# Reading a minibinder's interface with a RinA family phage transcriptional regulator

Target, a RinA family phage transcriptional regulator (possibly one domain of it): MNNYTRQKLQREIRKYYLAKEGLLAIDEKISELEDRKTSIKSLDTSSVPNYGGGSKHEDSLLDIISDLDMLYRNRKIISRSCGIVEKCLDAMPKIERNVILKLYGERCNIEVVKRHFNYEKSAIYGIANKGLEEFGLLLYGED

Starting minibinder, 83 residues: MLSKEEKKAFSKELLKEFKAGLEDLLAFAKEIEKKGGSKKEKVMVENAFLNARSPMDEFIDKDGADEIFDLSEKIFKELSAPN

The predicted pose of the binder on its target:
Amino acid sequence: MNNYTRQKLQREIRKYYLAKEGLLAIDEKISELEDRKTSIKSLDTSSVPNYGGGSKHEDSLLDIISDLDMLYRNRKIISRSCGIVEKCLDAMPKIERNVILKLYGERCNIEVVKRHFNYEKSAIYGIANKGLEEFGLLLYGED
Amino acid sequence: MLSKEEKKAFSKELLKEFKAGLEDLLAFAKEIEKKGGSKKEKVMVENAFLNARSPMDEFIDKDGADEIFDLSEKIFKELSAPN
């Protein structure tokens, strides 16, 4: 009953954490490609190194635009999925949210978590178990 | 602290958000298939689908979730089409 559901909720928090890290990576890639797109357009009239392929800059620009479209769409979809989990986390007491994110999202070692929150190990796991119960009730609508 | 009834209503609203996300994913998957998307593009959409589906996997088959299950199966079919 609780052990299977507890492990599933822990995995969902981890997936959420990784998805948020993935959104940061997507934003970095978007920024890189936007800069490259601007640079290609501004350098078309100057001494840009010739690659030997006559339309290589045009093909690169089209690839960049296509990749940007994919990244923007992917970001929107992942952001919406993360938003569902975030609404649950935001509806929880802050200490419970922060403990389960540290333990199960970031997966910090328990000794690091104890120092971060200045609590004993038993208190940390007590808060975490209560936090997982709240998260599960909000996400699933049942016990 | 939300009551049990408030938490149930909260979860029901989340299911609507989940459905909207899967509908967007289905549209995206269809676009990739229509234009003959690369393996890289298909993998990107597949990862987005797995992330979007995962939080609500346990409730896909519950009351009011049948349409979500149908959308999920359509997305999986679009991404798994033989070629």
């Amino acid at each position: 009953m609780n052990n299977y559901t507890r492990q599933k909720l822990q995995r969902e928090i981890r997936k959420y954490y990784l998805a948020k890290e993935g959104l940061l990576a997507i934003d970095e890639k978007i920024s890189e490609l936007e800069d490259r797109k601007t640079s290609i357009k501004s350098l078309d009239t100057s001494s840009v190194p010739n690659y030997g392929g006559g339309s290589k800059h045009e093909d690169s620009l089209l690839d960049i635009i296509s990749d940007l479209d994919m990244l923007y769409r992917n970001r929107k979809i992942i952001s919406r999925s993360c938003g569902i989990v975030e609404k649950c986390l935001d509806a929880m007491p802050k200490i419970e949210r922060n403990v389960i994110l540290k333990l199960y999202g970031e997966r910090c070692n328990i000794e690091v978590v104890k120092r971060h929150f200045n609590y004993e190990k038993s208190a940390i796991y007590g808060i975490a178990n209560k936090g997982l119960e709240e998260f599960g009730l909000l996400l699933y609508g049942e016990d | 602290m939300l009551s049990k009834e408030e938490k149930k209503a909260f979860s029901k609203e989340l299911l609507k958000e989940f459905k909207a996300g899967l509908e967007d994913l289905l549209a995206f998957a269809k676009e990739i298939e229509k234009k003959g998307g690369s393996k890289k593009e298909k993998v990107m959409v597949e990862n987005a689908f797995l992330n979007a589906r995962s939080p609500m996997d346990e409730f896909i088959d519950k009351d009011g979730a049948d349409e979500i299950f149908d959308l999920s199966e359509k997305i999986f079919k679009e991404l798994s089409a033989p070629n």

The site is mostly helical. The target offers a nonpolar track through M70, I77, I84, L138 and L139, bordered by the charged R73, R80, K87 and E134. The binder's first helix follows this track, its second lies by target M70 to S81, and the next loop and third helix reach target K8, E12, K15 and Y140.

Every structure and binding outcome here comes from computational prediction, not measurement. Each round makes substitutions in the parent sequence, meaning the best binder so far, and is judged against it. Residues belong to the binder unless marked as the target's.

## Round 1

Q: L25 in the first helix rests on target I77, and D57 in the third grazes target K8. What do L25->K and D57->E do together?

A: They are predicted to diminish binding sharply, and no reliable complex emerges. A charge placed against nonpolar target I77 is a plausible cause, though the two substitutions are not separated.

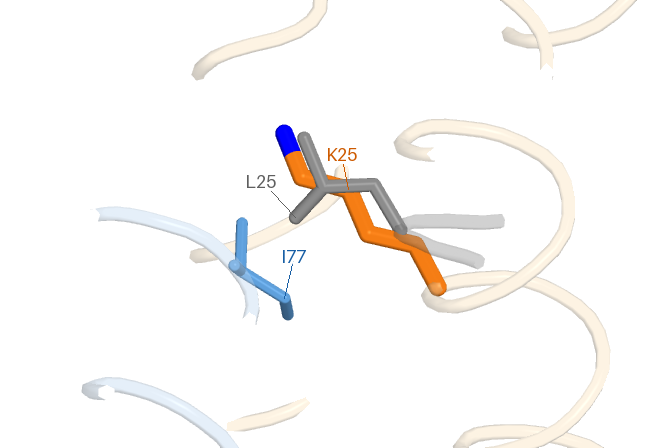
L25->K beside target I77, with the old side chain gray, the new one orange and target residues blue. Here and below, any dashes link polar atoms that lie close in one sampled model; a bond that most other predictions lack is treated as absent in the text.

## Round 2

Q: E41 in the second helix lies against target M70, while loop residue S54 hydrogen-bonds to target E12 and K15. What follows from E41->Q with S54->L?

A: The pair is predicted to boost binding, and both enter the parent sequence. Q41 keeps its contact with target M70 and adds a hydrogen bond to target S66. L54 only brushes target E12, K15, I84 and L139. Nearby contacts shift: the backbones of R53 and I60 bond to target K15 and Y140 respectively, while M56 leaves target L139. Either the new amide or the rearranged loop could be responsible.

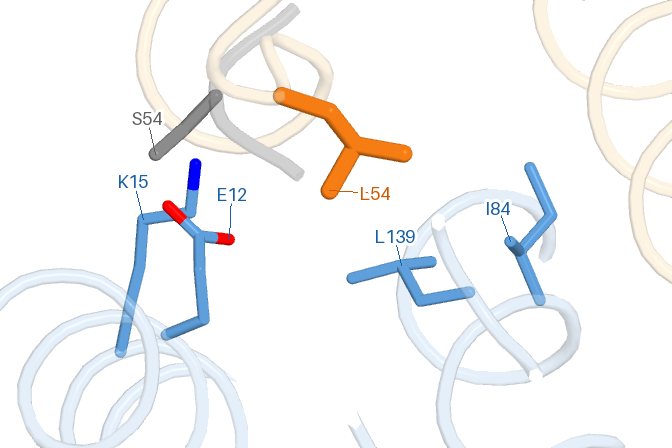
S54->L with target E12, K15, I84 and L139.

## Round 3

Q: F10 in the first helix sits among target K87, C88, A91 and L138. How does F10->K fare?

A: It is predicted to diminish binding. Lysine still reaches target K87 and A91 but loses C88 and L138. A slender, charged chain probably covers this largely nonpolar patch less well than a ring.

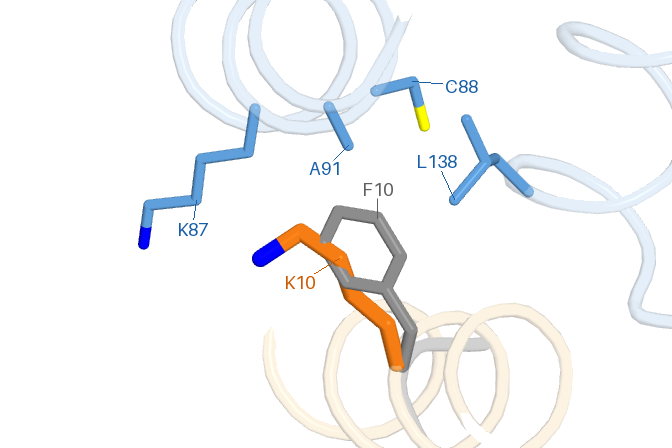
F10->K with target K87, C88, A91 and L138.

## Round 4

Q: V45 in the second helix makes marginal contact with target M70. What does V45->L do?

A: The longer side chain is predicted to boost binding, so it joins the parent sequence. L45 itself only skims target N74 and I77, but M44 gains a backbone hydrogen bond to target N74, and A48 settles against that residue too. Other contacts lapse, including F28 with target I77. The benefit may be indirect, through a reseated helix.

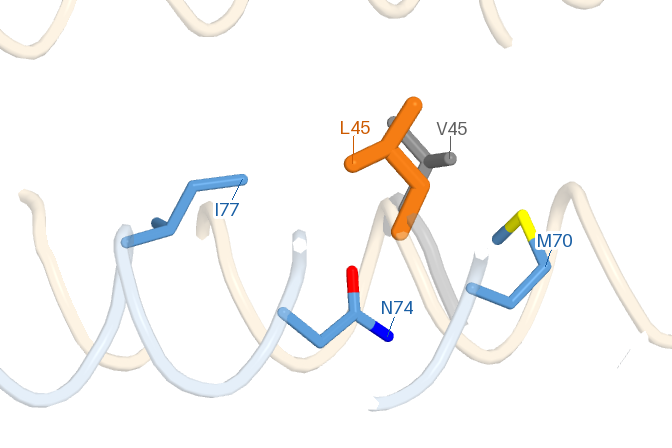
V45->L with target M70, N74 and I77.

## Round 5

Q: F18 in the first helix leans on target I84. What happens with F18->M?

A: Methionine is predicted to diminish binding. It keeps target I84 and even adds L139, so the contacts do not explain the loss. Perhaps the rigid ring supports local packing better than a flexible chain.

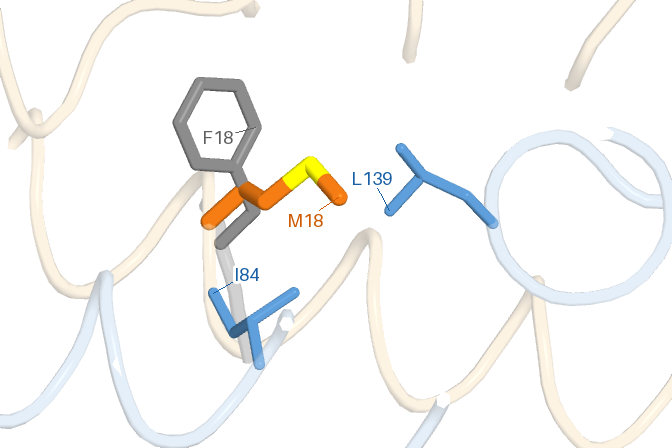
F18->M with target I84 and L139.

## Round 6

Q: F28 in the first helix covers target M70 and R73, and loop residue P55 meets target E12. What comes of F28->T plus P55->D?

A: Together they are predicted to diminish binding greatly, leaving the binder without a dependable placement. Threonine offers much less nonpolar surface, and aspartate frees the loop while bringing an acid toward target E12. Either could hurt.

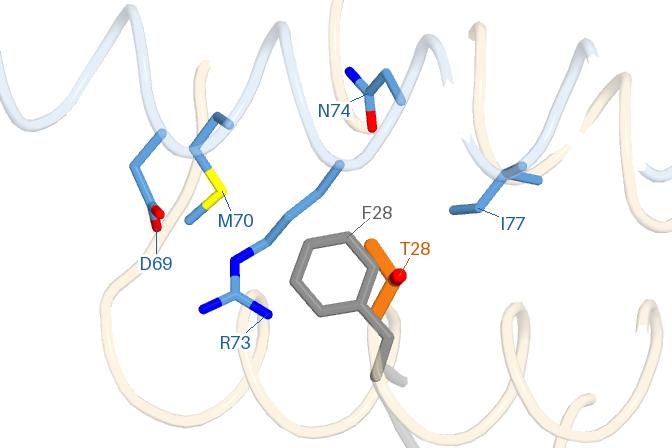
F28->T with target D69, M70, R73, N74 and I77.

## Round 7

Q: F18 contacts target I84, and K40 in the second helix forms a salt bridge with target D67. How do F18->D and K40->L fare?

A: This combination is predicted to diminish binding severely, and the modelled complex becomes uncertain. One substitution puts charge on a nonpolar surface and the other removes a charge pair, so the blame cannot be divided.

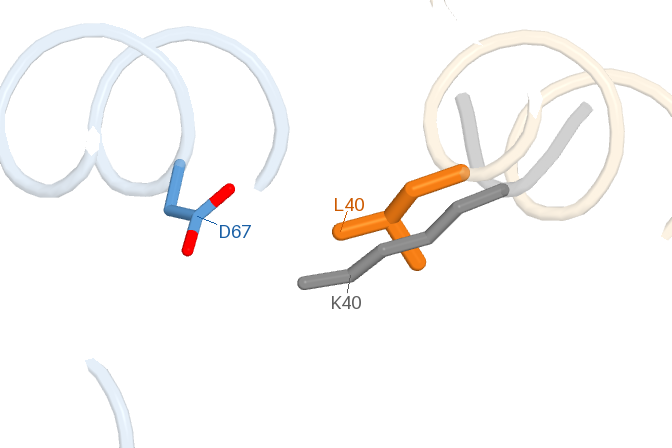
K40->L near target D67, with the variant laid onto the parent's pose.

## Round 8

Q: K4, early in the first helix, touches target D143 and forms a salt bridge with it. What is the effect of K4->Y?

A: Predicted binding is about the same, and the parent sequence keeps K4. Tyrosine hydrogen-bonds to target D143 and lies against target L137, which may offset the lost salt bridge.

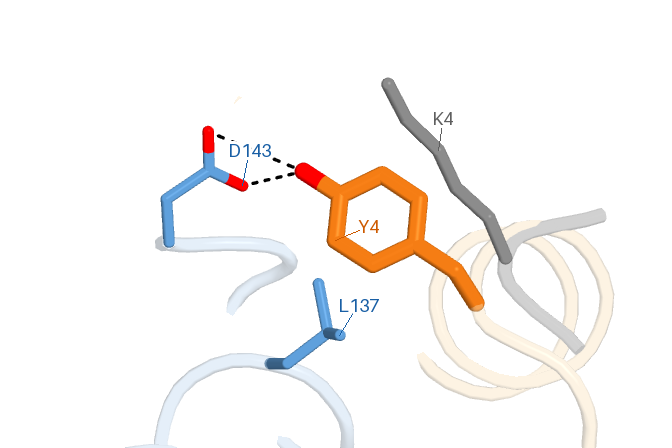
K4->Y with target L137 and D143.

## Round 9

Q: M44 in the second helix nestles against target M70 and L71, and its backbone bonds to target N74. What about M44->R?

A: The substitution is predicted to diminish binding. Arginine has only glancing contact with target L71 and N74. Its charged tip probably suits the nonpolar pair of target M70 and L71 less well than methionine does.

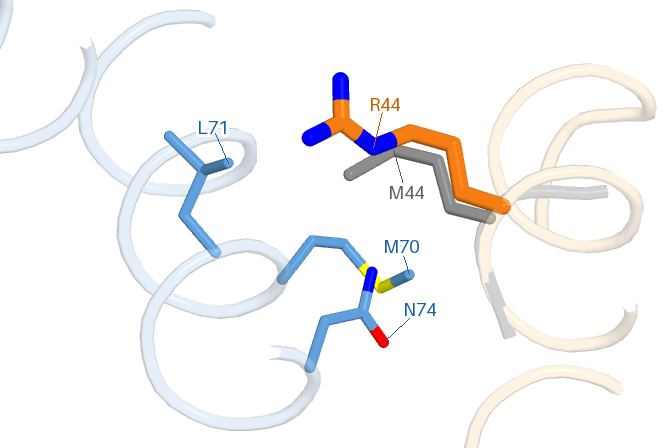
M44->R with target M70, L71 and N74.

## Round 10

Q: L25 rests on target I77. What does L25->Q do on its own?

A: It is predicted to diminish binding strongly. Glutamine still touches target I77, so the contact alone does not explain this. Taken with the lysine of round 1, the result suggests that this position needs a nonpolar side chain, since polar groups are costly to shield from water.

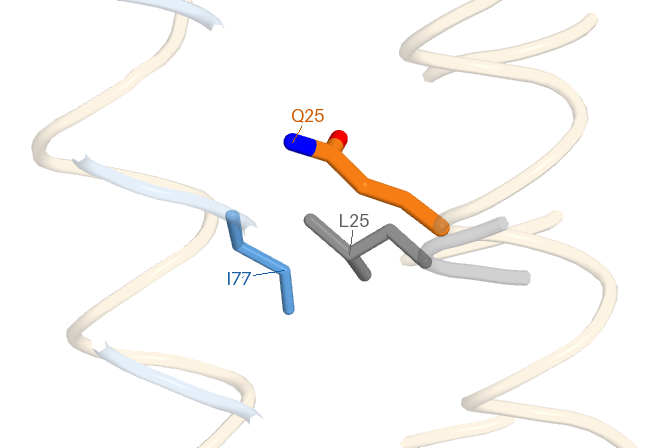
L25->Q beside target I77.

## Round 11

Q: P55 lies against target E12 from the loop before the third helix. How does P55->A fare?

A: Alanine is predicted to diminish binding steeply, and no trustworthy bound arrangement remains. Proline restricts the backbone and may hold this loop in shape, a role that neither alanine nor the aspartate of round 6 would fill.

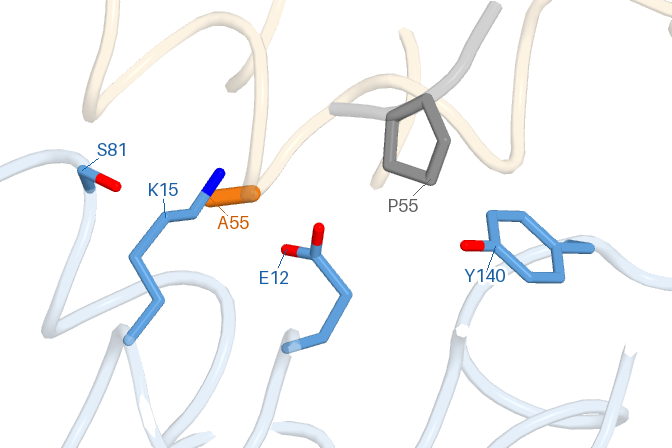
P55->A near target E12, K15, S81 and Y140, with the variant laid onto the parent's pose.

## Round 12

Q: E58 in the third helix lies alongside target K8, making a salt bridge. What results from E58->I?

A: Isoleucine is predicted to boost binding greatly and is carried into the parent sequence. I58 fits among target K8, L9, E12, L139 and Y140. Covering the leucines, the ring and the carbon stems of the charged residues probably outweighs the salt bridge. Elsewhere, F28 and A52 pick up target I77, while F10 loses target A91 and L14 loses target L139.

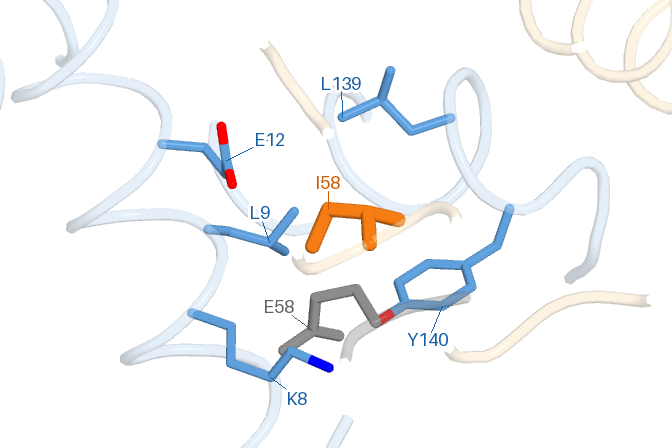
E58->I with target K8, L9, E12, L139 and Y140, the old binder laid onto the new pose.

## Round 13

Q: Q41 hydrogen-bonds to target S66 and touches target M70. What does Q41->M bring?

A: This change is predicted to diminish binding drastically, with no convincing docked structure. Methionine is similar in length but lacks the polar end shared by glutamine and the original glutamate, which may matter beside target S66.

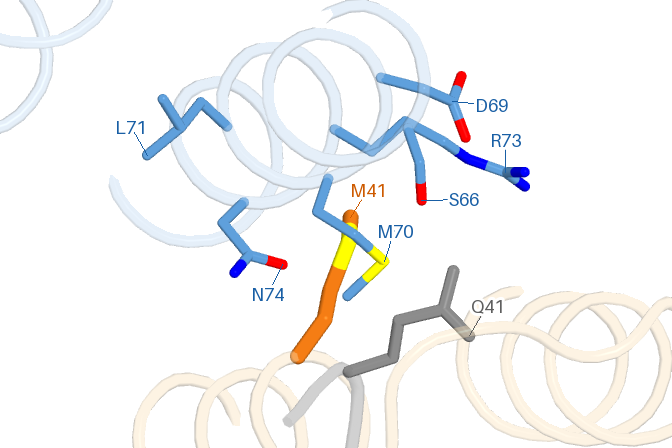
Q41->M near target S66, M70 and their neighbours, with the variant laid onto the parent's pose.

## Round 14

Q: D24 in the first helix pairs with target R80, and P55 now contacts target E12, I84 and L139. What happens with D24->E and P55->A?

A: The two are predicted to diminish binding by a wide margin. E24 forms salt bridges with target K76 and R80, but A55 scarcely reaches target E12, and I58 loses target K8. Given round 11, the missing proline is the likelier cause.

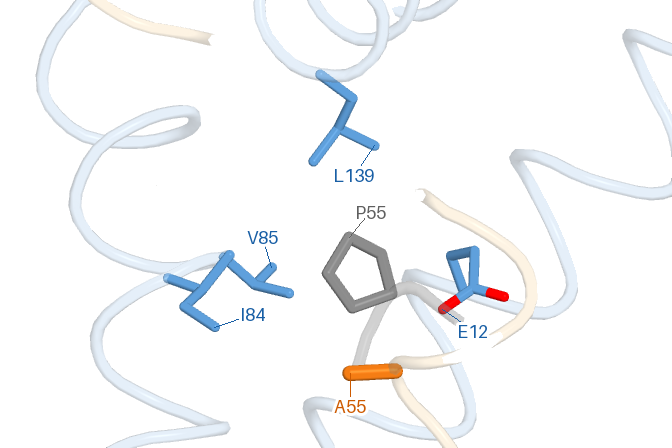
P55->A with target E12, I84, V85 and L139.

## Round 15

Q: L45 lightly touches target M70, N74 and I77. L54 now nests among target K15, Y16, S81, C82 and V85, its backbone bonded to that serine. How do L45->I and L54->D fare?

A: They are predicted to diminish binding heavily, and the binder cannot be placed with confidence. Aspartate in the partly nonpolar pocket around L54 seems the harsher change, although isoleucine's branching could also disturb the second helix.

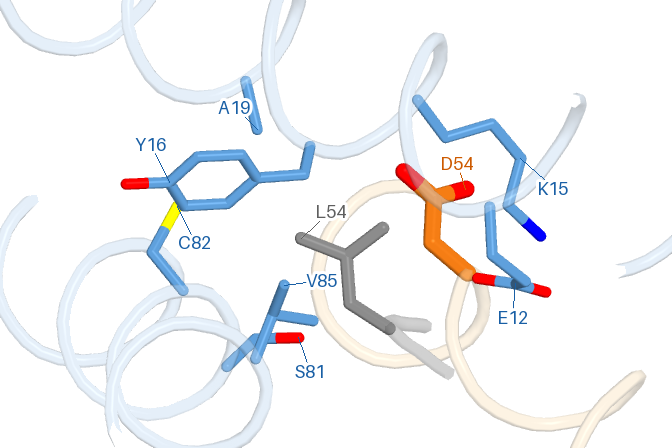
L54->D near target K15, Y16, S81, C82 and V85, with the variant laid onto the parent's pose.

## Round 16

Q: I58 is surrounded by target K8, L9, E12, L139 and Y140. What does I58->R do?

A: Arginine is predicted to diminish binding sharply. Of those partners it retains only target Y140, and L54 loses target K15 and Y16. Isoleucine outperforms both glutamate and arginine, suggesting that the pocket prefers compact nonpolar bulk to either charge.

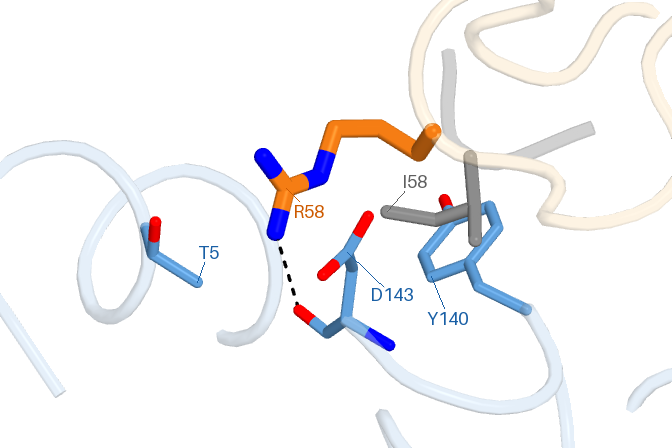
I58->R with target T5, Y140 and D143, the old binder laid onto the new pose.

## Round 17

Q: L14 in the first helix presses on target I84 and K87. What follows from L14->D?

A: The substitution is predicted to diminish binding severely, and no reliable interface is modelled. Although an acid could pair with target K87, losing the nonpolar cover over target I84 probably costs much more.

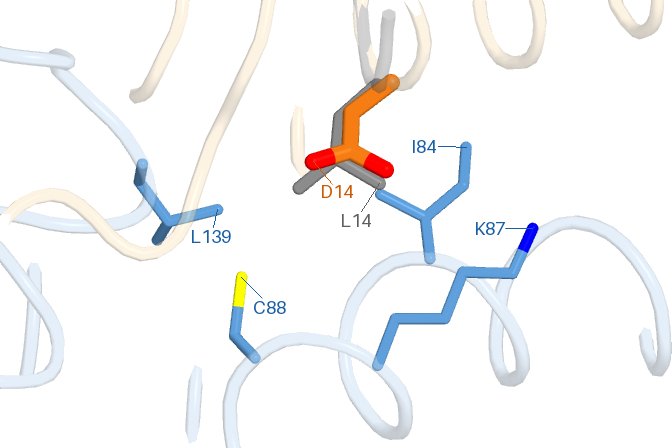
L14->D near target I84, K87, C88 and L139, with the variant laid onto the parent's pose.

## Round 18

Q: The binder's K8, in the first helix, just reaches target G141. A52 in the second sits on target I77 and I78, with a backbone bond to target S81. What about K8->D with A52->D?

A: Jointly they are predicted to diminish binding greatly, leaving the complex unresolved. A52 is the more closely engaged, so charge against the target's isoleucines is the main suspect, but neither substitution is tested alone.

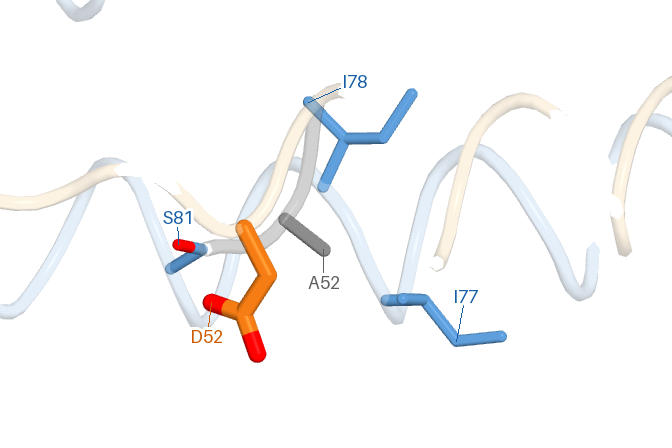
A52->D near target I77, I78 and S81, with the variant laid onto the parent's pose.

## Round 19

Q: D24 forms a salt bridge with target R80. What does D24->E do alone?

A: It is predicted to leave binding essentially unchanged, and the parent sequence keeps D24. The longer acid preserves the bridge, so charge may matter more than reach here. This also points to P55->A as the source of the loss in round 14.

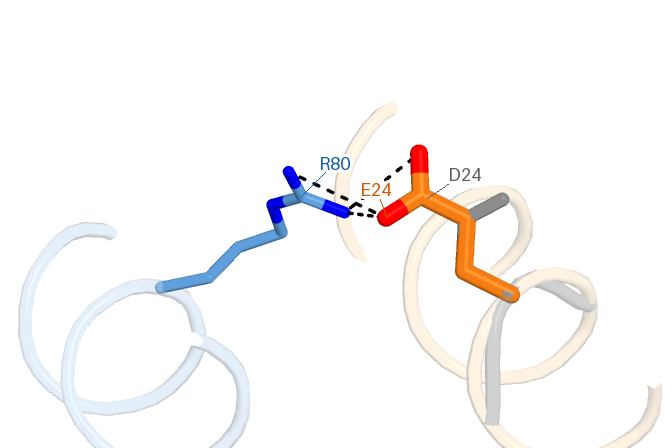
D24->E beside target R80.

## The resulting design

The best design overall: MLSKEEKKAFSKELLKEFKAGLEDLLAFAKEIEKKGGSKKQKVMLENAFLNARLPMDIFIDKDGADEIFDLSEKIFKELSAPN

It carries E41->Q, V45->L, S54->L and E58->I. Together these are predicted to boost binding far beyond that of the starting design, with a confidently modelled interface.

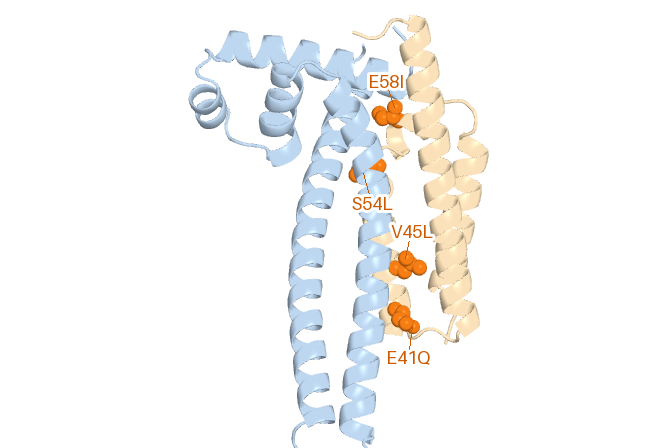
The whole final complex, with the target pale blue, the binder pale orange and side chains that differ from the start as orange spheres.

## What this target wants

The predictions favor a nonpolar face on the first helix: phenylalanine at 10 for target C88 and L138, leucine at 14 and phenylalanine at 18 for target I84, and leucine at 25 for target I77. F28 extends this face to target M70, though it is changed only in a pair. On the second helix they favor polar glutamine at 41 by target S66, methionine at 44 and leucine at 45. A small nonpolar residue probably suits 52.

In the loop and third helix, they favor proline at 55 and a compact nonpolar side chain at 58, where isoleucine gives the largest single predicted gain. Leucine at 54 fills a neighbouring pocket, though its evidence comes from paired substitutions.

Charged residues fit best along the borders, where K7, E17, D24, E31 and K40 pair with target E134, K87, R80, R73 and D67 respectively. The edges allow some variation, as at positions 4 and 24. The predictions argue against putting charged or polar groups on the nonpolar face, replacing the loop's proline, or removing the polar end at 41.